# Nanobody substitutions against a DUF4359 domain-containing protein

The target was a DUF4359 domain-containing protein from Rhodobacterales.

Target sequence: MRYILLLVAAALLYASNPTIRDFNFFLKSEVVERLQSQDDTVSLLATEIFATAALDATYRKNYLLFSMYTVDTAGLRLFAPDLPVKVSILGVAGNFILLDKIEL

Starting nanobody, numbered sequentially along the chain: QVQLVESGGGLVQAGGSLRLSCAASGRTSDIAVMGWFRQAPGKEREIVGAILWYLGVTYYADSVRGRVTISRDYAQNTVYLQMNSLKPEDTAVYYCAALELDPLGGGNIRVKFTYWGQGTQVTVSS

All structures and effects on binding here came from computation and are best read as educated guesses, since nothing was measured.

## F113W

With F113W, predicted binding came out far weaker than for the starting design, which remained the template. The binder's Phe113, in CDR3, had rested against target Val42 and Leu45, whereas the tryptophan variant could not be placed reliably. The larger ring may not have fitted against that helix.

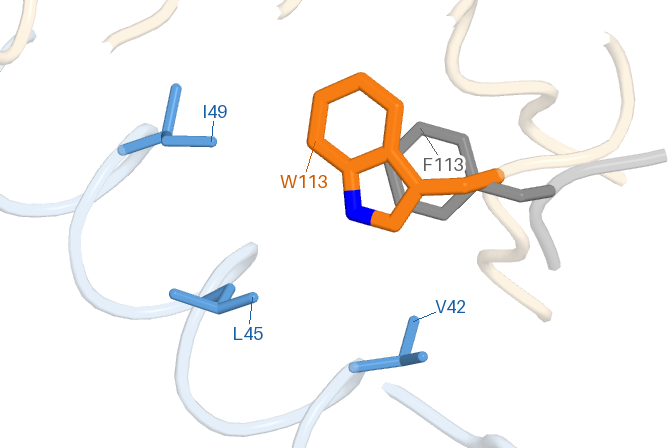
F113W near target Val42, Leu45 and Ile49, with the old side chain gray, the new one orange and target residues blue. These views use one predicted model apiece and draw its polar contacts as dashes; the text goes by what most predictions agree on, which may be fewer bonds.

## Y59W

For the Y59W variant, binding probably stayed about the same, and the template kept its tyrosine. In CDR2, Tyr59 lay against target Leu45, Glu48 and Ile49. Tryptophan retained Leu45 and Glu48 but lost Ile49, so another aromatic ring apparently served without adding anything.

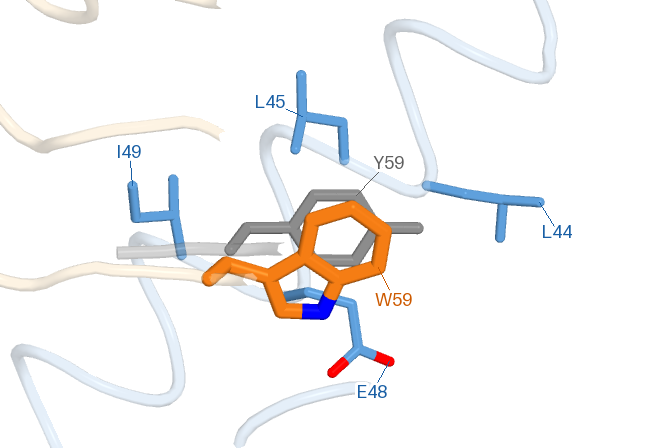
Y59W beside target Leu44, Leu45, Glu48 and Ile49.

## V111Y

The predicted outcome of V111Y was a large loss of binding. Val111, in CDR3, had touched target Leu35 while its backbone hydrogen-bonded to Gln36 and Ser37. No dependable complex emerged with tyrosine, whose bulk may have kept the two backbones from pairing.

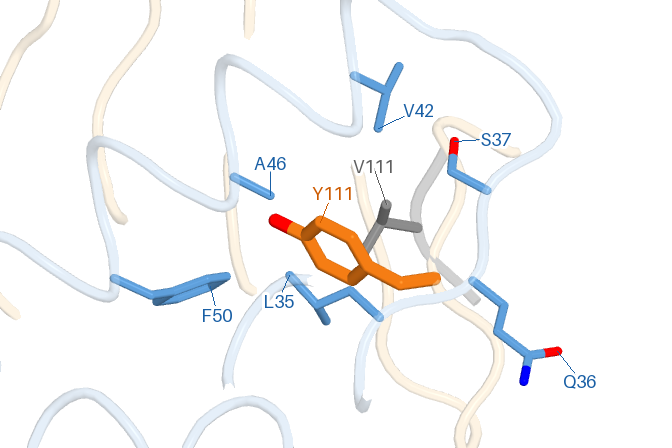
V111Y with target Leu35, Gln36, Ser37 and Val42.

## Y59D

When Y59D was introduced into the template, predicted binding declined sharply, leaving no trustworthy pose. Unlike tryptophan, aspartate had no ring to cover the target's Leu45, and it would have put a negative charge near Glu48. Either could explain the difference.

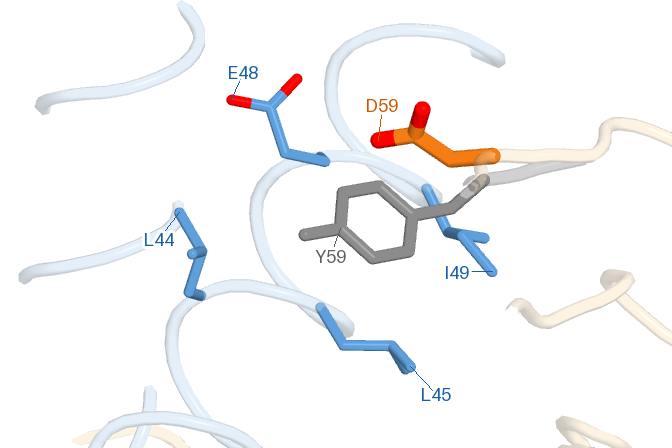
Y59D laid onto the earlier design's pose, near target Leu45, Glu48 and Ile49.

## A50K

Next came A50K, which was predicted to hurt binding badly. The binder's Ala50, in CDR2, had sat against target Leu45, but the lysine variant found no convincing position. A long, charged side chain probably had neither room nor a polar partner where a methyl group had fitted.

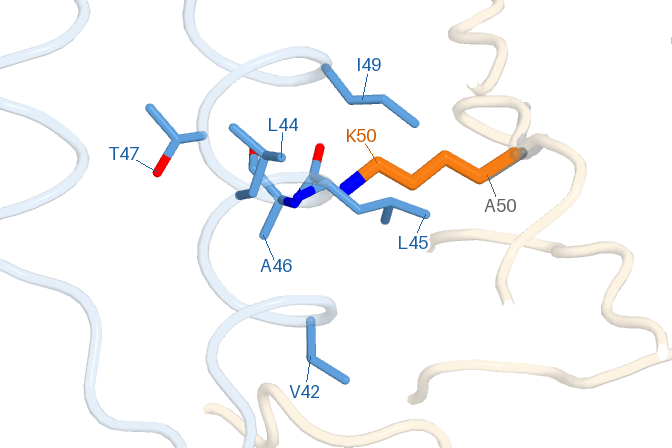
A50K laid onto the earlier design's pose, near target Leu45, Ala46 and Ile49.

## V33S, L52I, L55Y and F113A

After V33S, L52I, L55Y and F113A, the binder was expected to hold the target more loosely than the template did, and its placement became uncertain. In the template, CDR1's Val33 had grazed target Ile49 and Phe50, which CDR2's Leu52 contacted more fully. Leu55, also in CDR2, had brushed target Ala53, Ala74 and Gly75, and Phe113 had covered Val42 and Leu45. Reduced hydrophobic contact was a plausible cause, but no single substitution could be blamed.

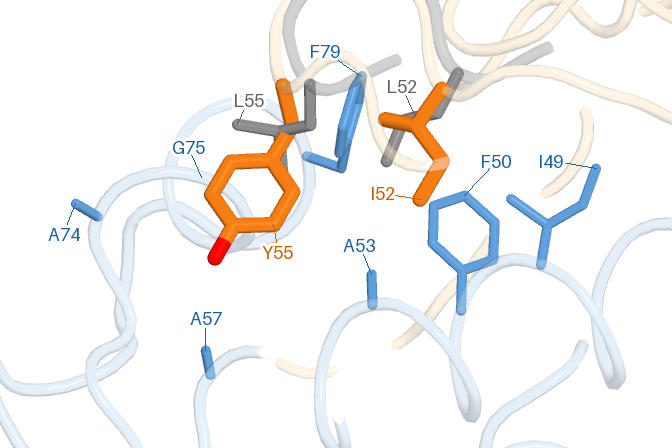
L52I and L55Y with target Ile49, Phe50, Ala53, Ala74 and Gly75.

## V33K

With V33K alone, computed binding came out far weaker than for the template, with no reliable docking. Although Val33 made only light contact with target Ile49 and Phe50, a lysine there would presumably have buried a charge against those greasy side chains.

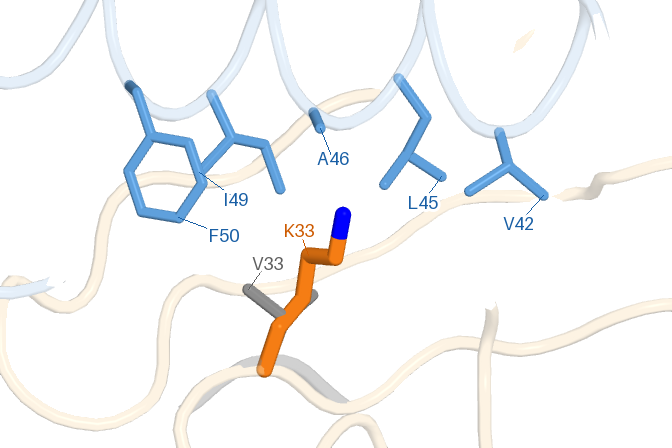
V33K laid onto the earlier design's pose, near target Leu45, Ile49 and Phe50.

## V33R

For the V33R variant, binding probably deteriorated severely, and the pose was again unresolved. Arginine, like lysine, is long and positively charged. Together they suggested that valine's light contact with target Ile49 and Phe50 did not mean there was space for such a residue.

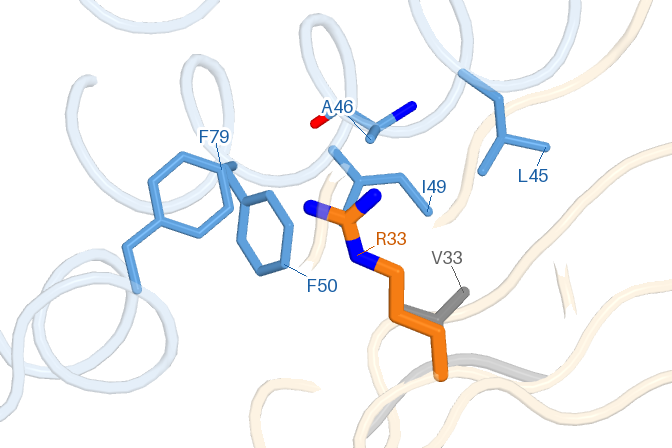
V33R laid onto the earlier design's pose, near target Ile49, Phe50 and Phe79.

## V111M

The modelled outcome of V111M was a loss of binding, though a smaller one than with tyrosine. The contact with target Leu35 and the backbone bonds to Gln36 and Ser37 could no longer be established. Methionine is hydrophobic too, so valine's compact, branched shape, which favors an extended backbone, may have been what mattered.

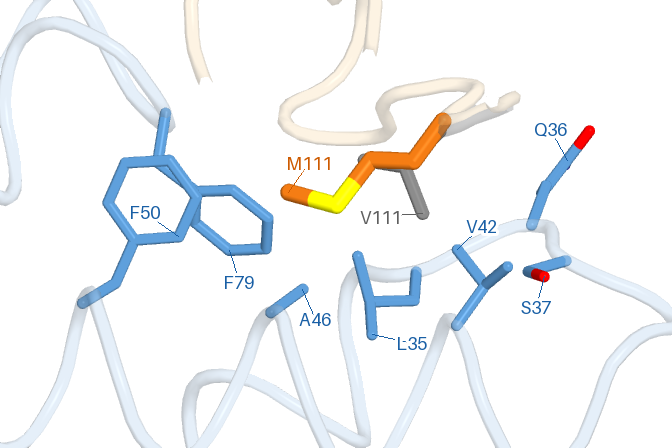
V111M with target Leu35, Gln36, Ser37 and Val42.

## L52V, L101G, I109F and R110Y

When L52V, L101G, I109F and R110Y entered the template together, predicted binding fell steeply and no credible complex remained. Leu52 had contacted target Ile49 and Phe50. In CDR3, Leu101 had met target Phe50 and Leu78, Ile109 had touched Phe79 and paired its backbone with Arg34 and Gln36, and Arg110 had leaned on Gln36. The variant trimmed hydrophobic side chains and added rings along the paired backbone, and those effects could not be separated. The starting design was still the template.

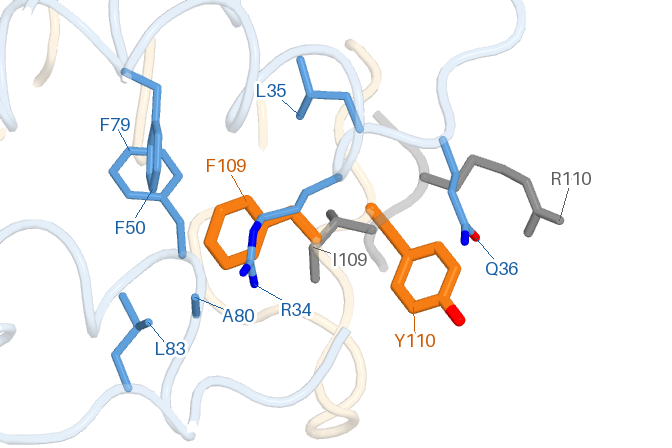
I109F and R110Y with target Arg34, Leu35, Gln36 and Phe79.

## L101F

Then came L101F, which was predicted to help binding and became the new template. Leucine had contacted target Phe50 and Leu78, while phenylalanine contacted Ala46 and Phe50, and the whole pose shifted. The binder's framework joined in more, with Phe37 reaching target Thr41 and Leu45, and Ile47 reaching Leu44.

In exchange, binder Tyr59 left target Leu45, Phe113 left Val42, and Val111 lost its hydrogen bond to Ser37. The gain probably reflected both a ring that suited this hydrophobic patch and the reseating of the nanobody.

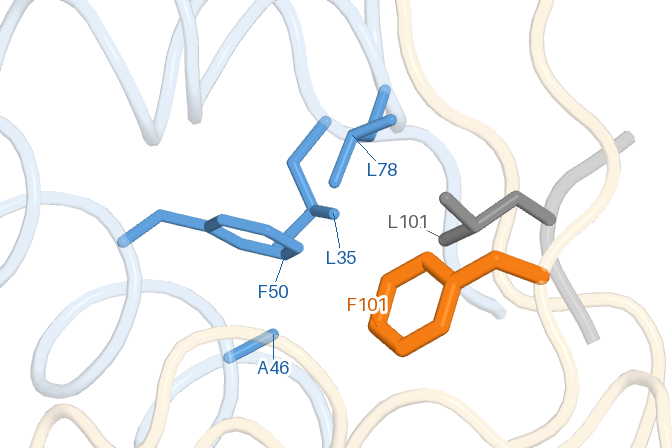
L101F with target Leu35, Ala46, Phe50 and Leu78.

## L104G

After L104G, the binder was expected to hold on about as tightly as the template, so the substitution was not kept. Leu104, in CDR3, had only skimmed target Gln36. Glycine formed a backbone hydrogen bond with target Phe79, which Phe101 now also touched. The leucine side chain seemed dispensable, and the new contacts brought no net benefit.

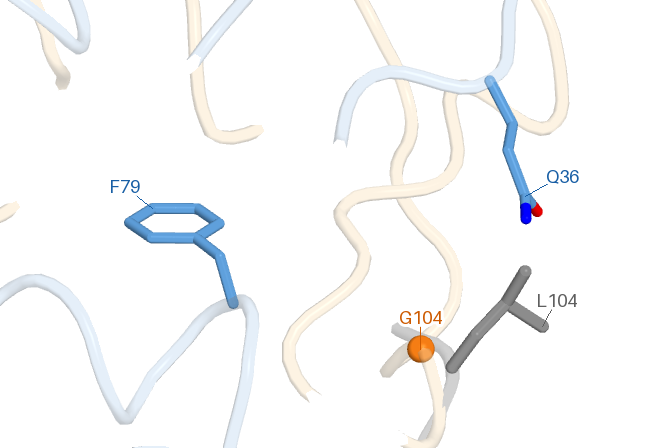
L104G with target Gln36 and Phe79.

## F101P

With F101P, predicted binding came out weaker than for the template. Proline touched target Phe79 in place of Ala46 and Phe50. Binder Val33 picked up target Phe50 and Phe79, and Ile109 reached Val31, but CDR2 suffered: Ala50, Leu52 and Tyr59 lost target Leu45, Phe79 and Ile49, respectively. The small, rigid proline probably could not fill the space the aromatic ring had occupied.

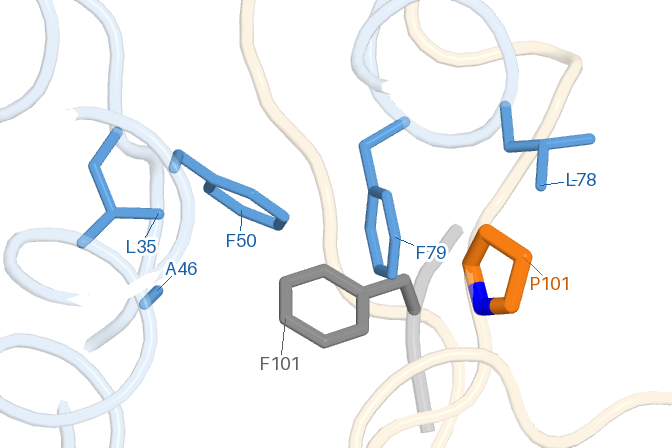
F101P with target Ala46, Phe50 and Phe79.

## F101R

For the F101R variant, binding probably deteriorated drastically. Phenylalanine's contacts with target Ala46 and Phe50 gave way to a complex too uncertain to interpret. Arginine has bulk but carries a charge, which suggested that the site needed a side chain both large and nonpolar.

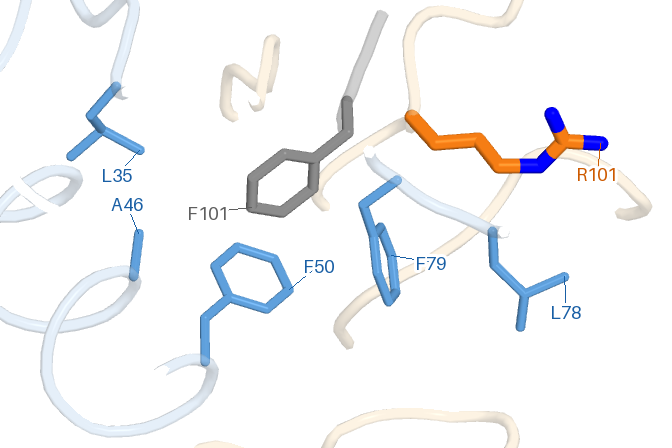
F101R with target Leu35, Ala46 and Phe50.

## N108Y

The predicted outcome of N108Y was an improvement in binding, and it joined L101F in the template. Asn108, in CDR3, had made only glancing contact with target Arg34, Gln36 and Phe79, whereas tyrosine settled against Arg34. An aromatic face pairs well with arginine's long chain and flat, charged tip, which may explain the gain.

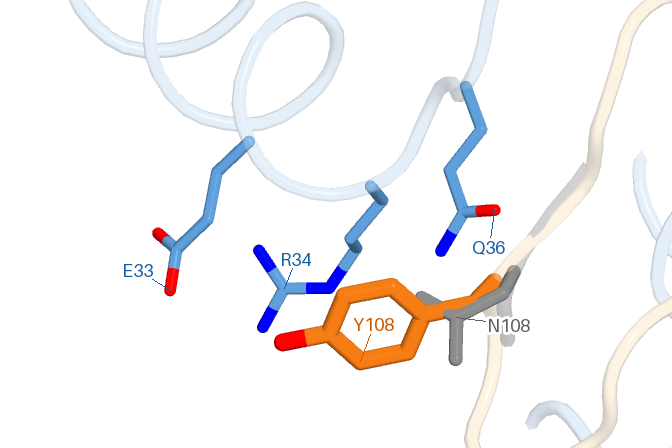
N108Y with target Glu33, Arg34 and Gln36.

## A32G, W53I, Y54K and F113K

When A32G, W53I, Y54K and F113K were introduced, predicted binding improved, and all were carried into the template. In CDR1, glycine loosened Ala32's contact with target Phe79. In CDR2, Lys54 lay against target Leu78, presumably through its hydrocarbon stem, where tyrosine had made no lasting contact. Positions 53 and 113 had no consistent partner before or after, so Phe113 was no longer playing its original role.

Elsewhere, binder Val33 gained target Phe50, and Gly106 formed a backbone hydrogen bond with Asp82. Phe101 exchanged target Leu35 and Ala46 for Phe79, and Leu55 lost Leu78. The credit belonged to the set, since no substitution was tested alone.

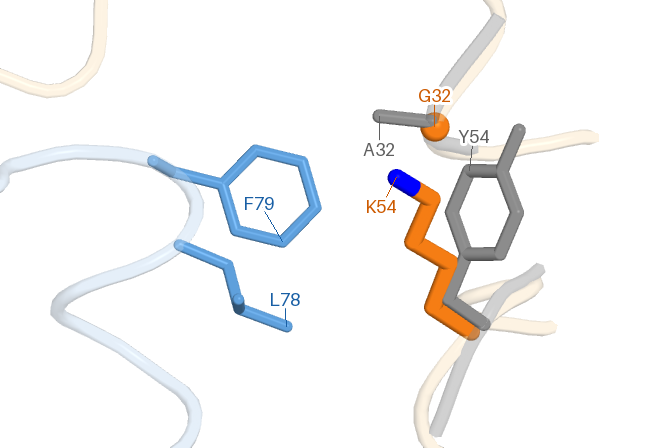
A32G and Y54K with target Leu78 and Phe79.

## L99E

Now for L99E, which left predicted binding about unchanged and was not kept. Leu99, in CDR3, had rested on target Val42, while glutamate hydrogen-bonded to Ser43 and lay against Leu45. Binder Val33, Ile47 and Leu55 gained target Leu45, Glu48 and Leu78, respectively, but Phe37 lost Thr41, and Val111 and Thr114 both lost Val42. The gains and losses apparently cancelled.

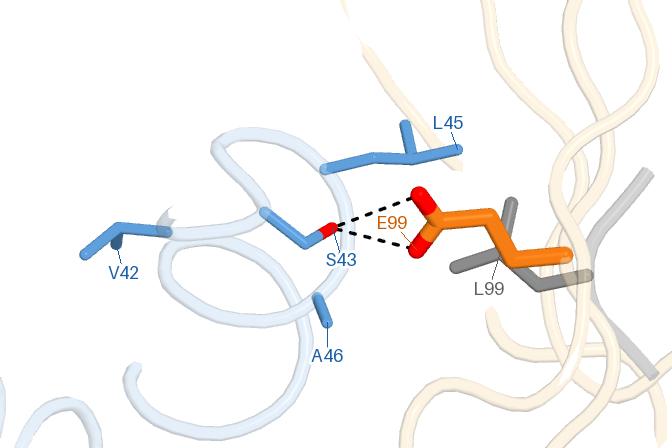
L99E with target Val42, Ser43, Leu45 and Ala46.

## What the target wanted from a binder

The best design carried A32G, W53I, Y54K, L101F, N108Y and F113K. It had a confidently modelled interface and was predicted to bind far better than the starting nanobody.

Final sequence: QVQLVESGGGLVQAGGSLRLSCAASGRTSDIGVMGWFRQAPGKEREIVGAILIKLGVTYYADSVRGRVTISRDYAQNTVYLQMNSLKPEDTAVYYCAALEFDPLGGGYIRVKKTYWGQGTQVTVSS

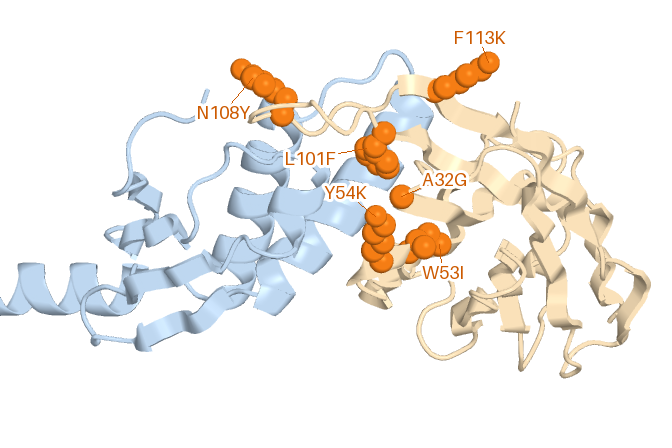
The final complex, with the target pale blue, the binder pale orange and side chains that differ from the start as orange spheres.

The predictions favored hydrophobic coverage of the target's helical surface, especially Val42, Leu45, Ile49, Phe50 and Phe79. The binder's Val33, Leu52 and Phe101 gathered around target Phe50, with phenylalanine the best residue tried at 101. Binder Phe37, Ile47 and the small Ala50 covered target Leu45, and position 59 accepted either tyrosine or tryptophan beside Glu48.

They also favored preserving the backbone pairing of binder Ile109 and Val111 with target Arg34 and Gln36, with a compact valine at 111 and a tyrosine at 108 against Arg34.

The substitutions to avoid, by these predictions, were lysine or arginine at 33, lysine at 50, aspartate at 59, arginine or proline at 101, tyrosine or methionine at 111 and, in the starting pose, tryptophan at 113. Charge was tolerated in some places, including glutamate at 99, which found a polar partner, and lysines at 54 and 113 as part of a set. It fared poorly where it would have been pressed into the hydrophobic center.